# Nanobody variants against a putative Se/S carrier protein-like domain

The surface covered by the nanobody comprised a helix, the acidic loop after it, neighbouring strands and a loop near the C-terminus. It belonged to a putative Se/S carrier protein-like domain-containing protein from Bacillota. All structures and binding outcomes below were predicted by computation, and none was measured.

Target sequence: MERFYVGTFHSVSHALRFEKLLKNHNLDVAMIPVPRVISSSCGIAARFSEQALPSVQALLTEDGDDVESIYLLSYEGKKVHAERLAGPWDNDS

Starting nanobody: QLQLVESGGGLVQAGGSMRLSCAASRNIATMVVGWHRQAPGKQRELVAKIGKSRTYYADSVKGRFTISRDNTKNTVYLQMNSLKVEDTAVYYCAAFDFLVLRDYWGQGTQVTVSS

Residues were numbered sequentially along each chain, without an antibody scheme. The starting nanobody, which had no reliably modelled binding mode, served as the first lead.

## Design 1: T30G and F96M

T30G in CDR1 and F96M in CDR3 were together predicted to reduce binding. One removed a small polar side chain, and the other replaced a ring with a flexible thioether. Neither nanobody was placed confidently, so contacts could not explain the loss.

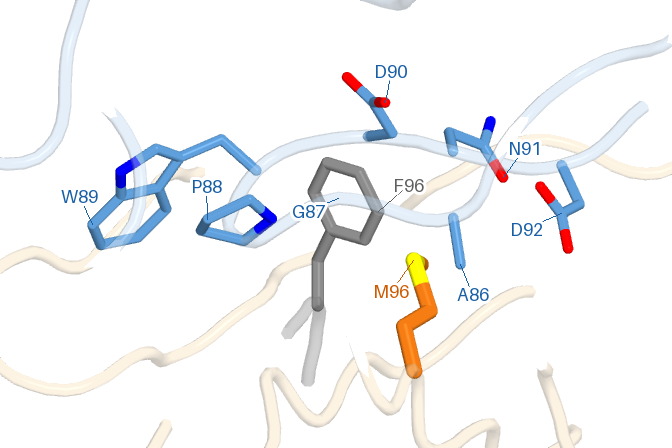
F96M near target Ala86 to Trp89, with the old side chain gray, the new one orange and target residues blue. Here and below, any dashes link polar atoms that lie close in one sampled model; only those that persist from model to model count as bonds in the text.

## Design 2: G51R and D103Y

Versus the current lead, the design carrying G51R in CDR2 and D103Y in CDR3 was predicted to bind worse. Both mutations added bulk and shifted the charge toward positive, but no dependable complex showed which mattered.

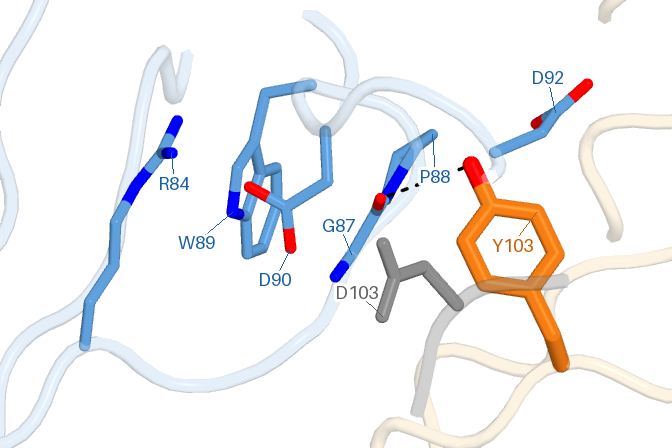
D103Y with target Arg84, Gly87, Pro88 and Asp90.

## Design 3: V32Y

Engineered into the current lead, V32Y loosened predicted binding. A large phenol replaced a compact CDR1 side chain. The binding mode stayed uncertain, leaving the cause unknown.

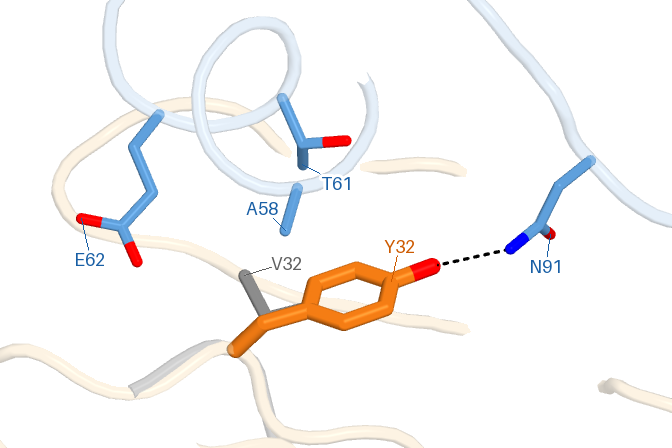
V32Y near target Ala58, Thr61 and Glu62, with the old binder laid onto the new pose.

## Design 4: G34L and K49Y

G34L in CDR1 and K49Y in CDR2 compromised predicted affinity. The pair added hydrophobic surface and removed a positive charge, with no trustworthy contacts to interpret before or after.

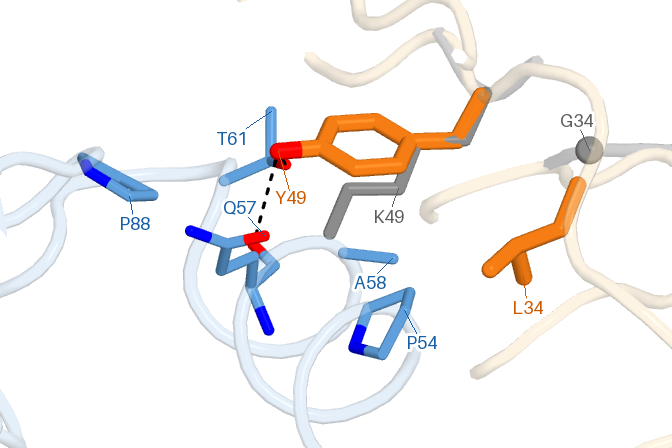
K49Y and G34L near target Gln57, Thr61 and Pro88, with the old binder laid onto the new pose.

## Design 5: L101W and R102W

With L101W and R102W, computed affinity diminished versus the current lead. The adjacent CDR3 tryptophans yielded no settled interface, so added aromatic surface was evidently not sufficient.

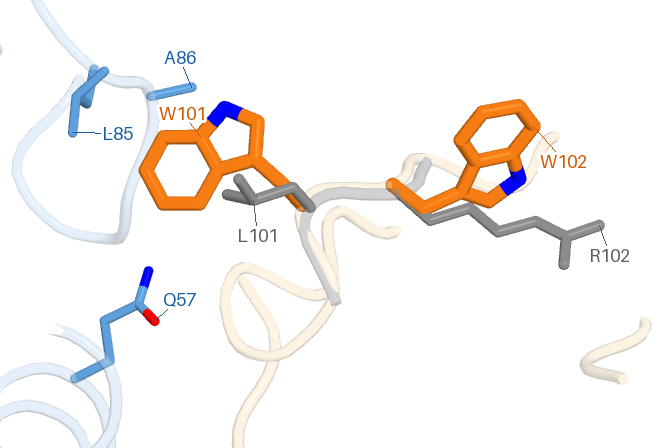
L101W and R102W near target Gln57, Leu85 and Ala86, with the old binder laid onto the new pose.

## Design 6: D103T

D103T was predicted to leave binding about the same. This variant could be positioned on the target, but its neutral CDR3 threonine only grazed target Ala86 and Gly87, consistent with little gain. The starting nanobody remained the current lead.

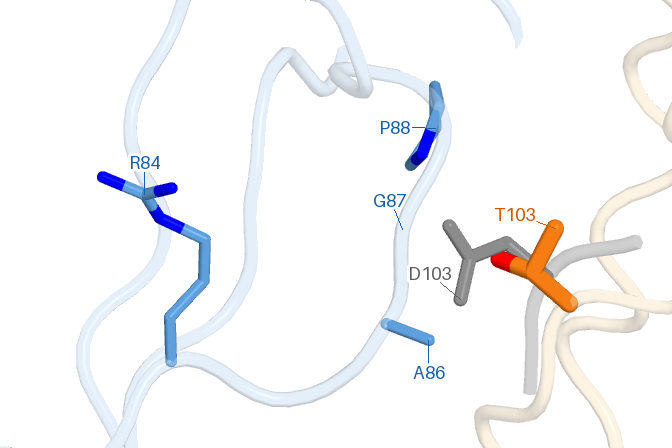
D103T with target Arg84, Ala86, Gly87 and Pro88.

## Design 7: S53H

Versus the current lead, S53H was predicted to bind better. No contacts could be assigned to the original CDR2 serine. The histidine hydrogen-bonded to the backbone of target Glu62 and rested against target Asp63, while its own backbone bonded to target Asp65.

An imidazole reaches farther than a serine hydroxyl and offers both a hydrogen-bond donor and a flat face, which probably suited this acidic loop. S53H was carried forward.

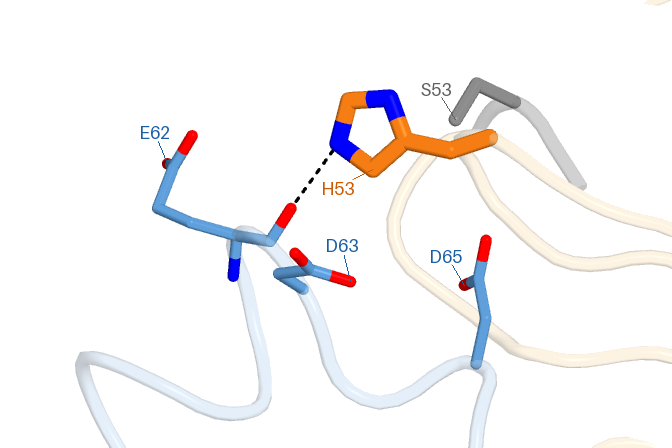
S53H with target Glu62, Asp63 and Asp65.

## Design 8: F96R and L99P

Introduced into CDR3 of the current lead, F96R and L99P greatly loosened predicted binding. Binder Phe96 had lain against target Ala86 and Gly87, and the backbone of binder Leu99 had hydrogen-bonded to target Gln57. The variant lost a reliable placement. Arginine may have put charge on a nonpolar patch, and proline may have distorted the loop backbone, but their effects were not separated.

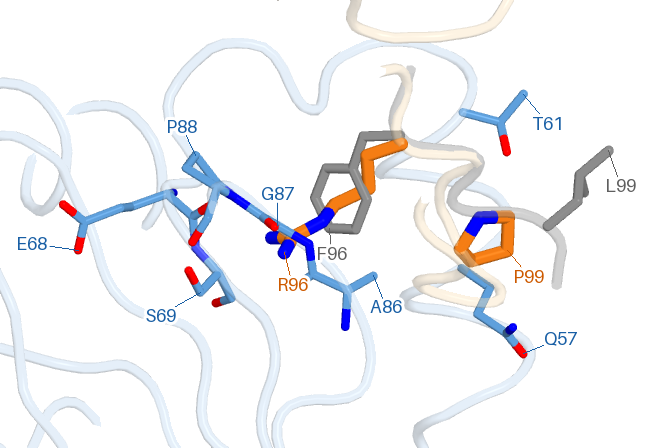
F96R and L99P laid onto the earlier pose, with target Gln57, Ala86 and Gly87.

## Design 9: R54Y and L101H

R54Y and L101H severely compromised predicted affinity. In CDR2, Arg54 had formed salt bridges with target Asp63 and Asp66 and a backbone hydrogen bond to target Asp65, despite lying against the like-charged target Arg17. In CDR3, Leu101 had nestled among target Leu53, Gln57, Ile70 and Leu85.

The variant had no well-defined binding mode. Tyrosine cannot replace the salt bridges and histidine is more polar than leucine, so either mutation could have contributed.

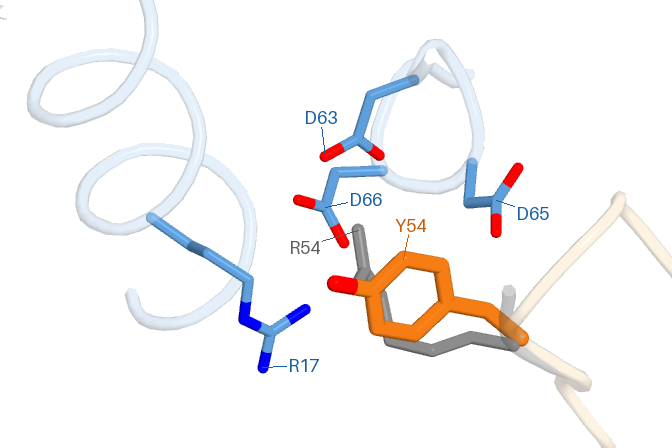
R54Y laid onto the earlier pose, with target Arg17, Asp63, Asp65 and Asp66.

## Design 10: L101K

With L101K, computed affinity fell far below that of the current lead. The leucine's contacts with target Leu53, Gln57, Ile70 and Leu85 gave way to an uncertain complex. This single mutation isolated position 101 and suggested that the largely hydrophobic pocket could not compensate for stripping water from a charged amine.

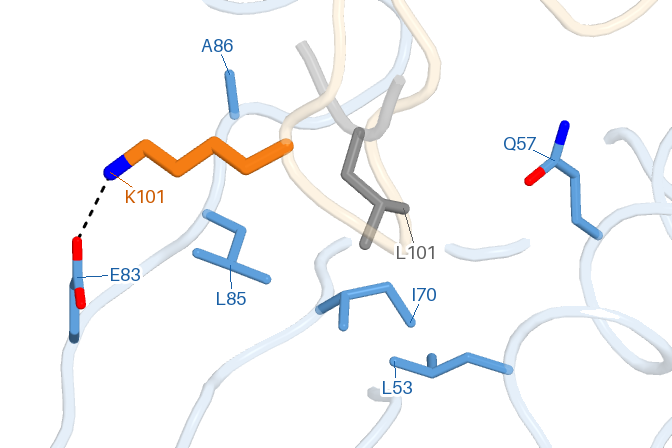
L101K with target Leu53, Gln57, Ile70 and Leu85.

## Design 11: F96R and D103S

F96R with D103S was predicted to reduce binding sharply. Binder Phe96 had covered target Ala86 and Gly87, and binder Asp103 had touched the same alanine. The variant could not be placed with confidence. Both designs containing Arg96 had now fared badly, which cast suspicion on the arginine without isolating it.

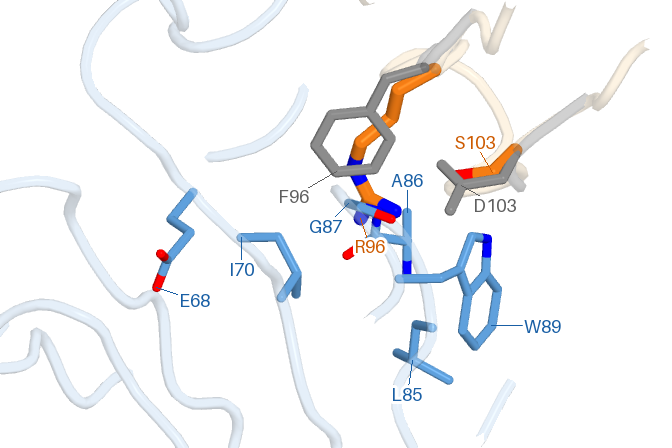
F96R and D103S laid onto the earlier pose, with target Glu68, Ala86, Gly87 and Trp89.

## Design 12: F98I

Versus the current lead, F98I was predicted to bind worse. This CDR3 phenylalanine had contacted target Leu60, Gly64, Val67 and Ile70, with a backbone hydrogen bond to target Gln57. Isoleucine preserved hydrophobicity but gave no dependable complex, suggesting that the ring's reach and shape mattered.

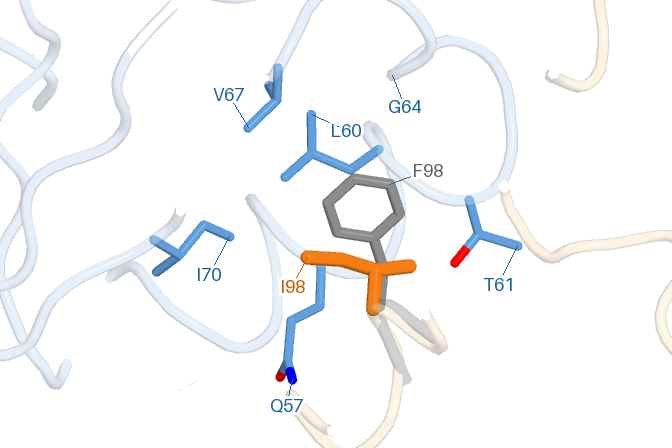
F98I with target Gln57, Leu60, Gly64, Val67 and Ile70.

## Design 13: L99Y and D103H

Engineered into the current lead, L99Y and D103H tightened predicted binding. Binder Tyr99 kept the backbone hydrogen bond to target Gln57 and added packing along the target helix at Gln57, Ala58 and Thr61. Binder His103 only brushed target Gly87, Pro88 and Asp90, whereas the aspartate had rested on target Ala86.

The nanobody also shifted. Its Thr30 gained a hydrogen bond to the backbone of target Thr61, and its Val32 met target Pro88 and Trp89. Binder His36 lost contact with target Pro88, as did binder Lys49 with target His10. Added packing, removal of a negative charge near target Asp90, or the shift itself could have helped. Both mutations were carried forward.

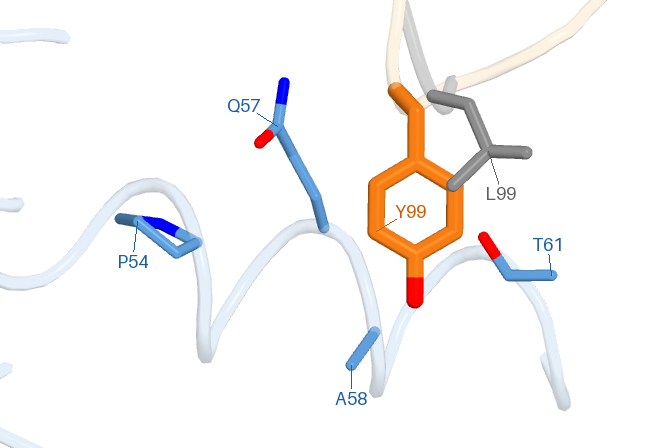
L99Y with target Pro54, Gln57, Ala58 and Thr61.

## Design 14: F96M and Y99L

F96M and Y99L boosted predicted affinity over the current lead. Binder Met96 retained the phenylalanine's contacts with target Ala86, Gly87 and Pro88 and also reached target Trp89. The restored binder Leu99 gave up the tyrosine's helix packing but kept the backbone bond to target Gln57.

The nanobody moved again, and its His36 regained target Pro88, hydrogen-bonding to that residue's backbone. Binder Thr30 traded its hydrogen bond for packing against target Thr61. Binder Val32 and Leu46 parted from target Pro88 and Asn91, respectively.

Flexible methionine may have fitted this loop better, although F96M was never tested alone and had accompanied a loss in Design 1, with a different partner and background. This design became the current lead.

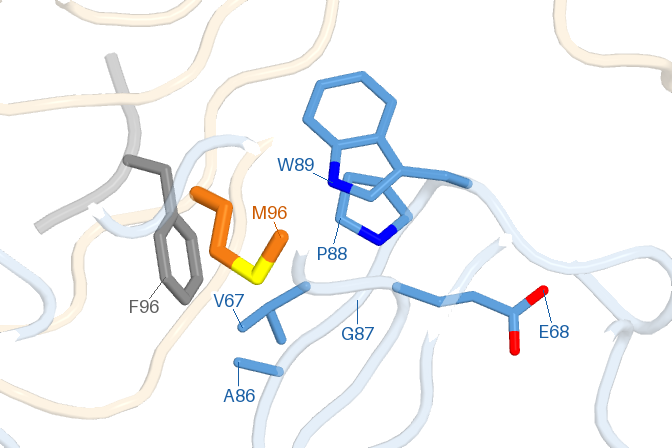
F96M with target Ala86, Gly87, Pro88 and Trp89.

## Design 15: V32I and L99P

With V32I and L99P, computed affinity diminished steeply versus the current lead. Binder Val32 had touched target Trp89, and binder Leu99 had supplied its backbone bond to target Gln57. No reliable placement remained. Proline lacks an amide hydrogen and restricts the backbone, a plausible liability in both designs containing it, though the larger isoleucine may also have crowded the tryptophan.

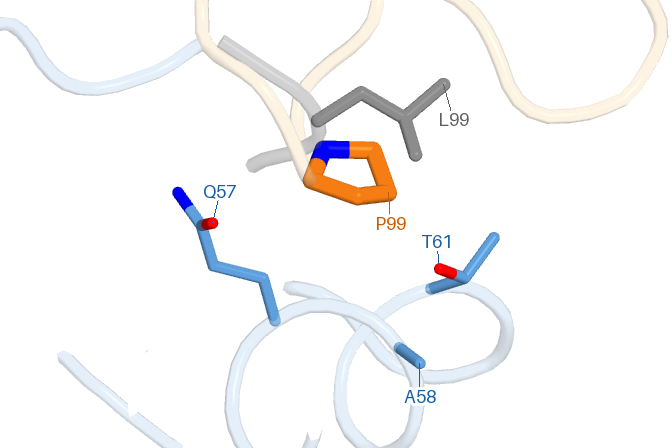
L99P with target Gln57, Ala58 and Thr61.

## Design 16: K49Y and M96I

K49Y with M96I was predicted to reduce binding greatly. In the current lead, Lys49 lay against target His10 and Trp89 and hydrogen-bonded to that histidine and the backbones of target Asp65 and Val67. Binder Met96 spanned target Ala86 to Trp89.

The variant's binding mode was unresolved. Tyrosine probably could not reproduce the amine's bonding network, and branched isoleucine may have lacked methionine's reach, but neither was tested separately.

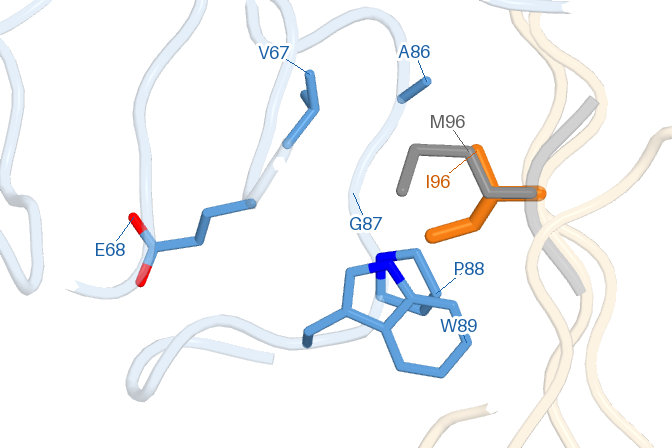
M96I laid onto the earlier pose, with target Val67, Ala86, Gly87, Pro88 and Trp89.

## What the target wants from a binder

Design 14 was the best overall, differing from the start by S53H, F96M and D103H. Its predicted binding was far better than that of the start, with a moderately confident interface.

Final sequence: QLQLVESGGGLVQAGGSMRLSCAASRNIATMVVGWHRQAPGKQRELVAKIGKHRTYYADSVKGRFTISRDNTKNTVYLQMNSLKVEDTAVYYCAAMDFLVLRHYWGQGTQVTVSS

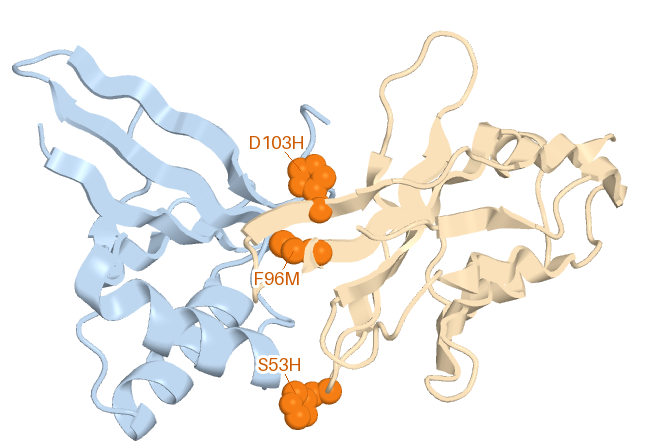
The final complex, with the target pale blue, the binder pale orange and the side chains changed by S53H, F96M and D103H as orange spheres.

The predictions favored hydrogen-bond donors and positive charge in CDR2, where Lys49, Lys52, His53 and Arg54 engaged the target's acidic stretch from Glu62 to Asp66. In CDR3, they favored aromatic Phe98 and aliphatic Leu101 against the hydrophobic surface between helix and strands. Binder position 99 accepted leucine or tyrosine, both preserving the backbone bond to target Gln57. Target Ala86 to Trp89 was best matched by largely uncharged packing from binder Met96 and His103, supported by Val32 and framework His36, Leu46 and Trp105.

The clearest substitutions to avoid in the binder were lysine at 101 and isoleucine at 98. On the weaker evidence of paired mutations, the predictions also disfavored arginine or isoleucine at 96, proline at 99, and tyrosine in place of Lys49 or Arg54.